# Nanobody recognition of a Mycobacteriales nucleotidyl transferase domain

A binder at this site has to cover bulky hydrophobic side chains on a helix while also satisfying the polar backbone and acidic side chain of a neighbouring strand. The target is a polymerase nucleotidyl transferase domain-containing protein from Mycobacteriales, and the binder is a 122-residue nanobody. All structures here are computer models of the two together, so every binding outcome is a prediction and none is a measurement.

Target sequence: MALSANELNLPVELARLREILERHSVAEASVFGSYARGSAGPGSDLDLLVEFSPEADPWEFLALQEELNSILSGGADVVTRLNKHFAQYVEPDLVRIV

Starting nanobody: QVQLQESGGGLVQAGGSLRLSCAASGRNISVYAMGWFRQAPGKEREFVAAVDLISGITYNADSVKGRFTISRDNAKNTVSLQMNSLKPEDTAVYYCAALIEDLDTGLARFYWGQGTQVTVSS

Predicted complex (target, then binder):
Amino acid sequence: MALSANELNLPVELARLREILERHSVAEASVFGSYARGSAGPGSDLDLLVEFSPEADPWEFLALQEELNSILSGGADVVTRLNKHFAQYVEPDLVRIV
Amino acid sequence: QVQLQESGGGLVQAGGSLRLSCAASGRNISVYAMGWFRQAPGKEREFVAAVDLISGITYNADSVKGRFTISRDNAKNTVSLQMNSLKPEDTAVYYCAALIEDLDTGLARFYWGQGTQVTVSS
């Protein structure tokens, strides 16, 4: 059974993570990987699947990744979908947070 | 595994030229954009130049406009940065960056090269 957003043991407070994502023009975001499964350890990176707002600067992706890596000791792995034809591929343990 | 291989850094006299190259490789990938950033000692990393590999449109920072040219090479997923009229203030570590999609998953992320040193002596 997948965790809800409030049950995640994230490496940063959920409210702070949401604020960072919104500042970088993220419209939707989900956690996946070890944090979504509840199996993350101290060195685990934070896996995020994001969708940016249509007006987002093309380089917001890089800026978001750099900010998250600067505050998380385990780092972050930020991914997005560029081609809607692959939307049917679904990570098995997504937890929506934005 | 996705890899970025940079080459072409070195020591050059002011007024000289240098050409950097970066090649992206991996199984079942599509490369959407490639570019260069640089970081001088004691300064923040800054954008230098980029090319959209789908449209061919290039972008240059104002500080290098007219002197640096990014271009798509004939080799697959390879870009070059031709740096002319080099100045001591161009001295920095230059990093290749690429936005790469894994075609098996449809997910894209940025990758960074390890950096190559460019030193311009006066």

Residues are numbered sequentially along each chain, without an antibody numbering scheme.

In the starting model, the target's helix presents Trp59, Phe61 and Leu62, all covered by Phe110 of the nanobody's CDR3. The binder's Phe37, Ala50, Leu99 and Trp112 also rest on this patch. At the target's strand, binder Ala108 makes a backbone hydrogen bond with Thr80, and binder Arg109 forms a salt bridge with Asp77. Further along, the target's Leu82 meets Tyr32 of CDR1, and its Phe86 and Tyr89 meet CDR3.

Each trial mutates the baseline, meaning the best design up to that point.

## The rim of the interface and the CDR3 loop

Trial 1 makes L53R in CDR2, and predicted affinity falls sharply. The binder's Leu53 has no consistent contact with the target, yet with arginine there the complex cannot be modelled reliably. No lost contact accounts for this, although a long, charged side chain might disturb the loop itself. The starting design remains the baseline.

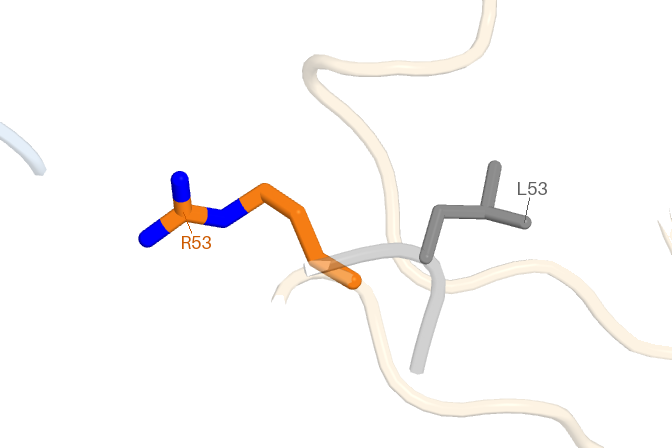
L53R is shown with the variant laid onto the earlier pose, the old side chain gray and the new one orange; target residues, blue in these close-ups, are too distant to appear. Each close-up shows one of several predicted models, with close polar atoms joined by dashes; only those that persist from model to model count as bonds in the text.

Trial 2 introduces S30R in CDR1, and computed binding goes up. Neither serine nor arginine keeps a steady hold on the target, so the contacts do not explain the gain. A positive charge could suit this generally acidic target at a distance, but that is conjecture. S30R joins the baseline.

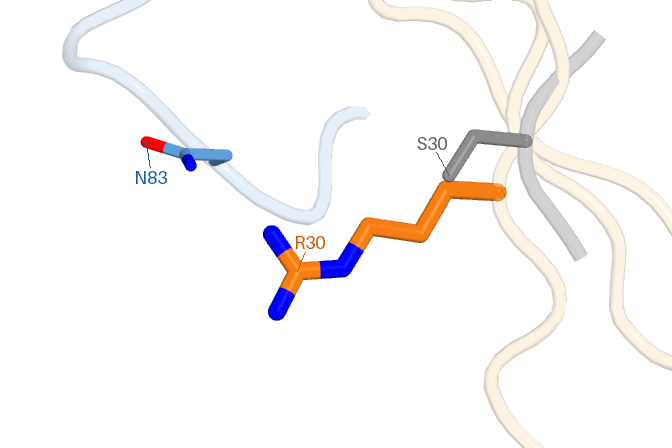
The S30R mutation is shown near the target's Asn83.

Trial 3 combines N28T in CDR1 with F110P in CDR3, a pair that is favored by the calculation. Binder position 28 stays out of contact. At position 110, proline keeps the target's Phe61 and Leu62, gives up Trp59 and reaches Gln65. Other binder residues also engage the helix: Phe47 meets Trp59, Tyr59 meets Pro58, and Ala97 meets Leu62.

The compact proline ring may let the helix settle against more of the nanobody while stiffening the CDR3 backbone. This trial alone cannot divide the credit between the mutations, and both are carried forward.

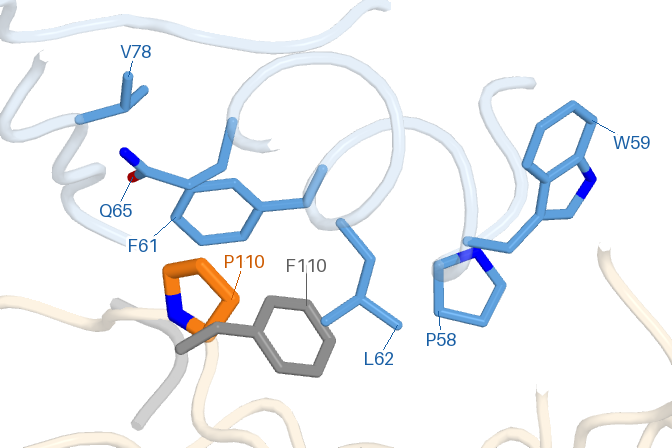
F110P is shown against the target's Pro58, Trp59, Phe61, Leu62, Gln65 and Val78.

Trial 4 tests T105S in CDR3, and predicted affinity is essentially unchanged. The binder's Thr105 lies against the target's Tyr89, whereas serine, one methyl group smaller, only grazes it. That bit of hydrophobic contact seems to contribute little. The baseline keeps threonine.

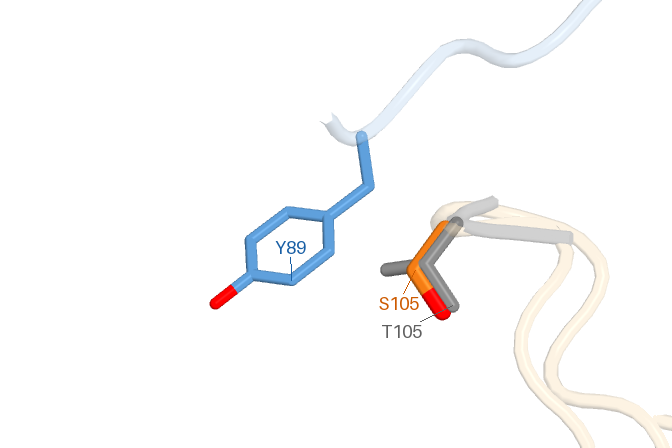
T105S is shown beside the target's Tyr89.

Trial 5 pairs Y59G in CDR2 with P110L, and computed binding drops steeply. In the baseline, the binder's Tyr59 rests on the target's Asp57 and Pro58, while Pro110 covers Phe61, Leu62 and Gln65. The double mutant has no dependable binding pose. Glycine removes a side chain and leucine replaces a rigid ring, so both could loosen the backbone, but either might be responsible. Neither is retained.

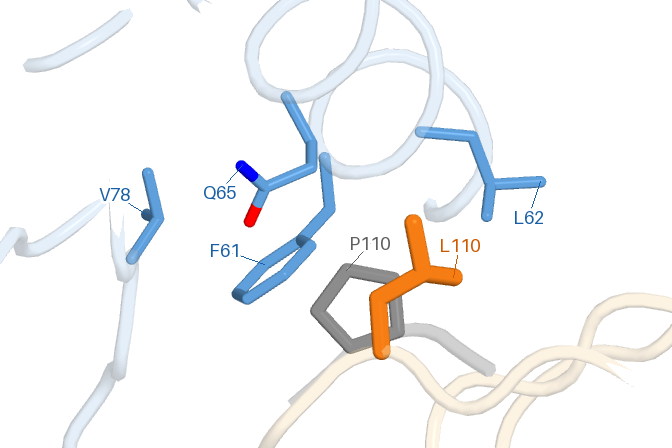
The P110L mutation is shown with the target's Phe61, Leu62, Gln65 and Val78.

## Around the target's Pro58 and Trp59

In trial 6, A33F in CDR1 is expected to hurt binding. The binder's Ala33 only brushes the target's Pro58, and phenylalanine makes fuller contact with it. Binder Gly106 also gains a backbone hydrogen bond with target Leu82, but binder Leu99 loses its contact with Leu62. The large ring may wedge the helix away from CDR3, at a cost the new contacts do not repay. Alanine stays.

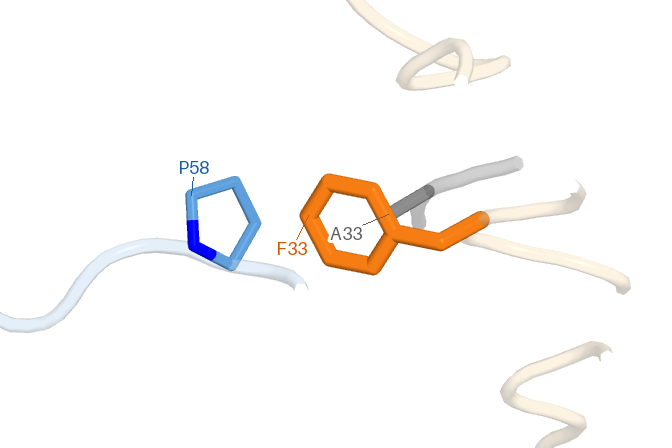
A33F is shown next to the target's Pro58.

With R30I/P110F in trial 7, predicted affinity falls. Binder position 30 remains without a lasting contact. The restored Phe110 again covers the target's Trp59, Phe61 and Leu62, and binder Leu99 regains Leu82. However, the helix contacts that binder Phe47, Tyr59 and Ala97 acquired in trial 3 disappear.

This reversal suggests that position 110 governs how the helix sits, though the loss of Arg30 may also contribute to the outcome. The baseline is unchanged.

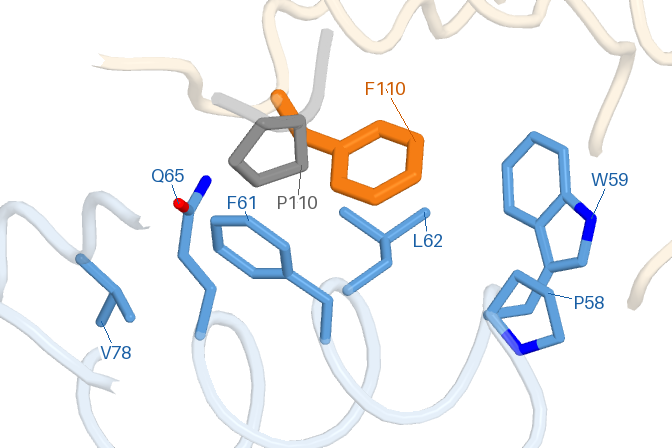
P110F is shown among the target's Pro58, Trp59, Phe61, Leu62, Gln65 and Val78.

Trial 8 makes Y59D alone, and the calculation favors it. The binder's Tyr59 had rested on the target's Asp57 and Pro58, while the aspartate has no stable partner. Binder Ala97 moves from the target's Leu62 to Trp59, Phe47 releases Trp59, and Leu99 releases Leu62.

Charge pairing is an unlikely explanation, since the nearby Asp57 is also negative. Removing the ring may let the helix seat differently, although the contacts do not establish why that would help. The tyrosine evidently is dispensable, which casts some suspicion on P110L in trial 5. The baseline now carries N28T/S30R/Y59D/F110P.

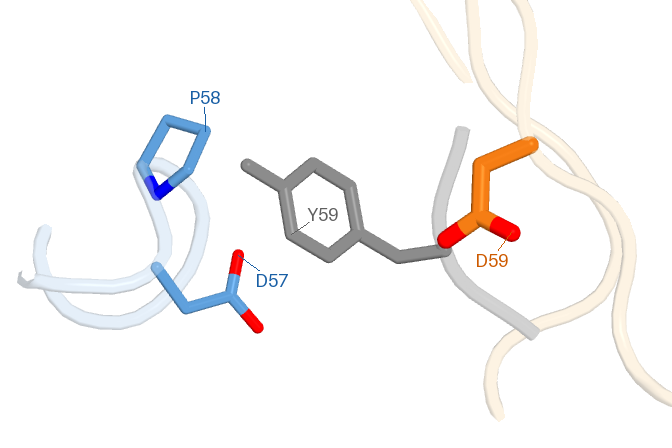
Y59D on the binder is shown with the target's Asp57 and Pro58.

## CDR3 between helix and strand

Trial 9 applies P110F by itself, and computed binding goes down by a large margin. Phenylalanine still touches the target's Phe61 and Leu62, but trades Gln65 for Pro58, and the nanobody shifts on the target. The binder's Ala33 and Ala97 both lose Trp59, and its Leu99 loses Pro58.

Because only one residue changes, this shows that proline matters in the current baseline. The aromatic ring appears to make its own contacts at the expense of its neighbours. Pro110 is kept.

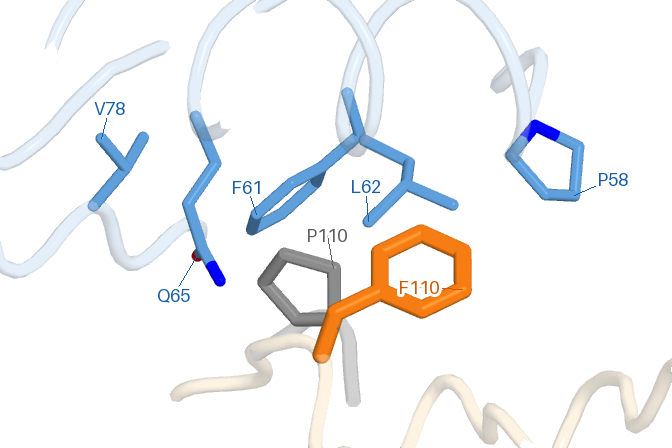
P110F is shown with the target's Pro58, Phe61, Leu62, Gln65 and Val78.

Trial 10, L99A in CDR3, is disfavored by the calculation. The binder's Leu99 spans the target's Pro58, Trp59 and Phe61, while alanine makes only glancing contact with Phe61 and Leu62. Binder Tyr32 and Ala33 pick up Pro58, and Phe37 picks up Ala63, but Ala33, Phe37 and Ala97 all lose Trp59. Leucine probably both fills hydrophobic space and holds the tryptophan against its other partners, and it stays in the baseline.

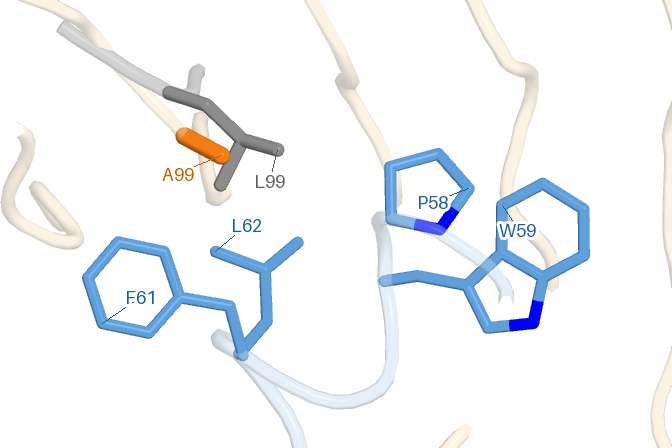
L99A is shown facing the target's Pro58, Trp59, Phe61 and Leu62.

Trial 11 substitutes R109I in CDR3, and predicted affinity falls a long way. The binder's Arg109 pairs its charge with the target's Asp77 and lies along Val79. With isoleucine, the model finds no reliable placement for the nanobody. Isoleucine could in principle suit the valine, but it offers nothing to a carboxylate, so the salt bridge is probably an important anchor. Arginine is retained.

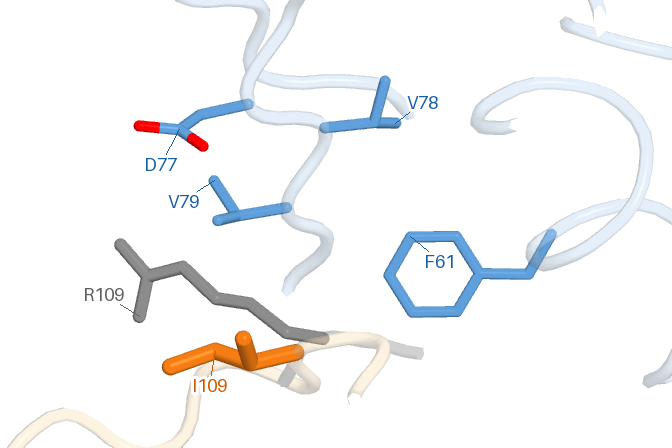
R109I is shown near the target's Phe61, Asp77, Val78 and Val79.

## The target's loop residues and the helix pocket

In trial 12, Y32S in CDR1 is expected to hurt binding badly. The binder's Tyr32 leans on the target's Leu82, a contact that the short serine does not maintain. The losses spread to the helix: binder Ala97 loses Trp59, Leu99 loses Pro58, and Trp112 loses its hydrogen bond to Glu66. The tyrosine may therefore brace the whole binding orientation. The mutation is dropped.

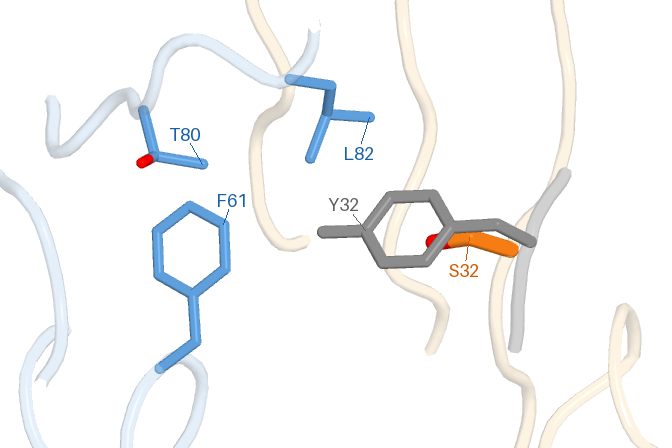
Y32S is shown with the target's Phe61, Thr80 and Leu82.

Trial 13 repeats T105S on the present baseline, and computed binding stays about level. Threonine contacts the target's Tyr89, while serine this time just skims Phe86. This edge of CDR3 again seems tolerant of the smaller side chain, but there is no gain to carry forward.

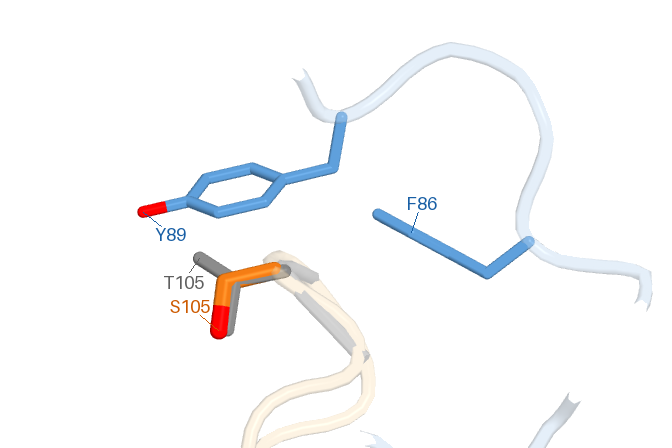
T105S is shown alongside the target's Phe86 and Tyr89.

Trial 14 combines Y32L/P110F, which the calculation strongly disfavors. Binder Leu32 preserves contact with the target's Leu82, and Phe110 covers Trp59, Phe61 and Leu62 but leaves Gln65. Meanwhile, binder Ala97 loses Trp59, and Leu99 loses both Pro58 and Trp59. P110F alone already causes a large predicted loss, so this trial says little about leucine at position 32. Neither mutation is kept.

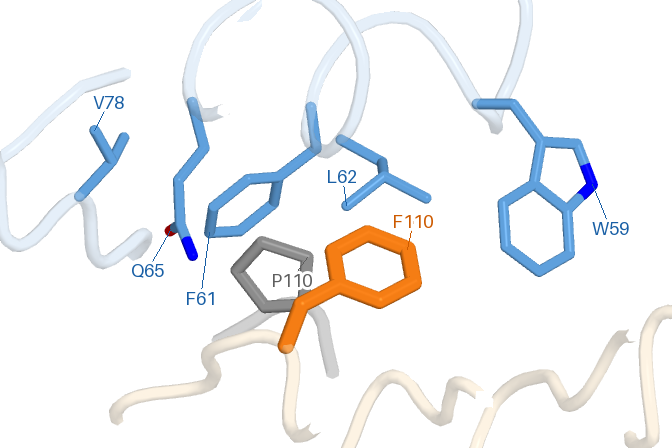
The P110F mutation is shown against the target's Trp59, Phe61, Leu62, Gln65 and Val78.

Trial 15 makes P110V, and predicted affinity drops sharply. The proline's contacts with the target's Phe61, Leu62 and Gln65 give way to a complex too uncertain to interpret. Valine is hydrophobic and close to proline in size, so compactness alone is not enough. Proline's ring shape or its restraint on the backbone probably matters too, and it remains in place.

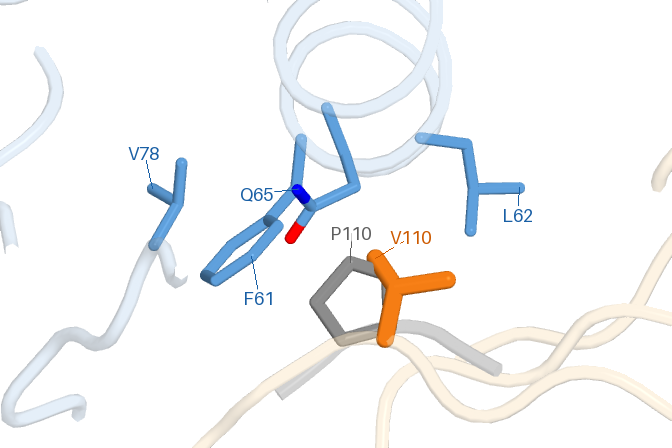
P110V is shown with the target's Phe61, Leu62, Gln65 and Val78.

With G35Y at the end of CDR1 in trial 16, computed binding goes down heavily. The binder's Gly35 makes only slight contact with the target's Trp59. Tyrosine adds a hydrogen bond to the backbone of Pro58 and contact with Leu62, and binder Phe47 picks up Trp59. However, binder Ala33, Phe37 and Ala50 all lose that tryptophan. Glycine's lack of a side chain seems to leave the room that Trp59 needs, and Gly35 is kept.

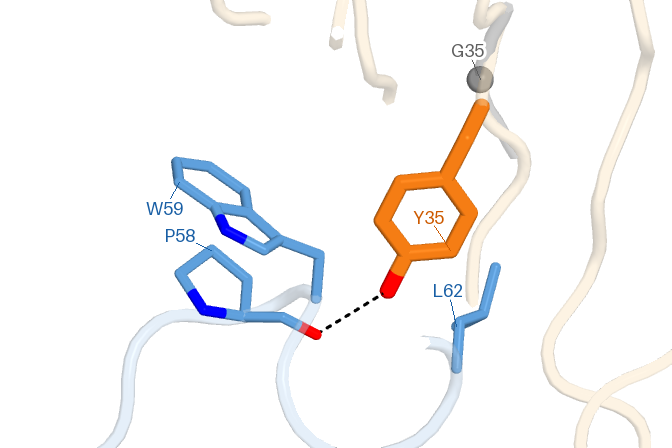
G35Y is shown among the target's Pro58, Trp59 and Leu62.

Trial 17 tests Y32F, which is expected to hurt, though less than Y32S. Phenylalanine sits on the target's Leu82 as tyrosine does, so the contacts do not explain the loss. The missing hydroxyl may support the binder's own loop structure or suit a partly exposed position. Tyrosine stays.

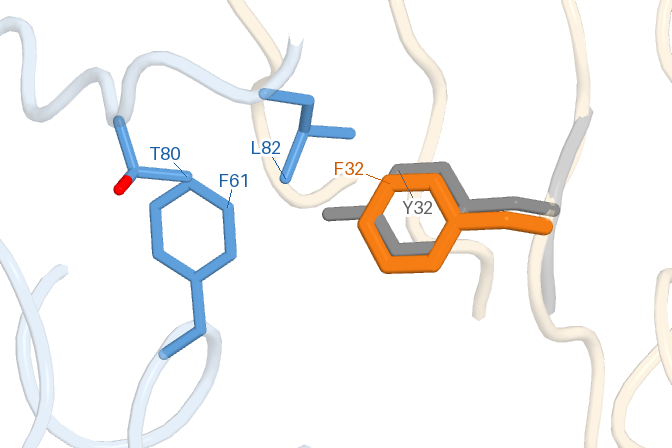
Y32F is shown beside the target's Phe61, Thr80 and Leu82.

Trial 18 joins A33N in CDR1 with A97I in CDR3, and predicted affinity falls steeply. Both binder alanines touch the target's Trp59 in the baseline, and the double mutant yields no trustworthy pose. Asparagine brings a polar amide to a hydrophobic pocket, and isoleucine adds branched bulk. Either could displace the tryptophan, and their effects cannot be separated. Both alanines are retained.

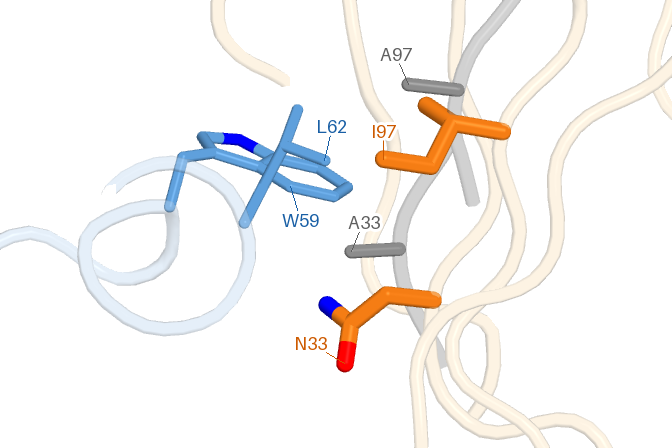
A33N and A97I are shown with the target's Trp59 and Leu62.

## The resulting interface

The best design is the baseline from trial 8, carrying N28T/S30R/Y59D/F110P. Its predicted binding is far better than that of the starting nanobody, and its interface is modelled with confidence.

Final sequence: QVQLQESGGGLVQAGGSLRLSCAASGRTIRVYAMGWFRQAPGKEREFVAAVDLISGITDNADSVKGRFTISRDNAKNTVSLQMNSLKPEDTAVYYCAALIEDLDTGLARPYWGQGTQVTVSS

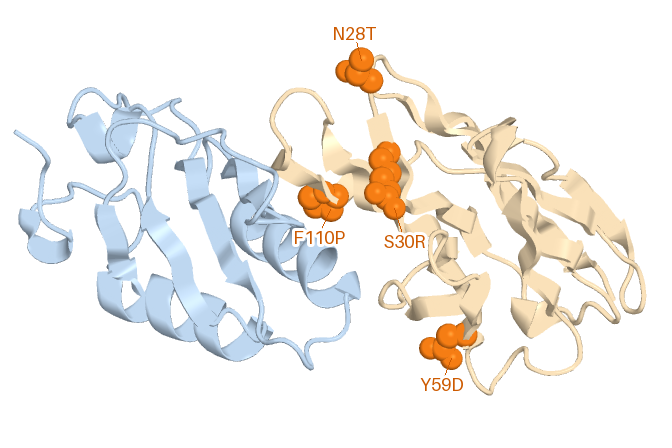
The whole final complex is shown with the target pale blue, the binder pale orange and the side chains that differ from the start as orange spheres.

On the target's helix, the predictions favor a pocket for Trp59 built from small binder residues, Ala33, Gly35, Ala50 and Ala97, flanked by hydrophobic Phe37 and Leu99. They favor proline at binder position 110, against Phe61, Leu62 and Gln65. In the final model, the target's Glu66 also has polar partners in binder Arg45 and Trp112, though neither was mutated.

At the strand, the calculations favor arginine at binder position 109 opposite Asp77, next to the backbone hydrogen bond between binder Ala108 and target Thr80. Over the target's Leu82, they prefer tyrosine at position 32 to serine or phenylalanine. Position 105 accepts threonine or serine. Arg30 and Asp59 on the binder are favored without steady contacts, while Thr28 was never tested alone.

The predictions argue against putting aromatic bulk at binder positions 33 or 35, replacing Pro110, trimming Leu99, removing the charge at 109 or placing arginine at 53. A larger side chain that gains contacts of its own is expected to hurt here when it disturbs the surrounding fit to the helix.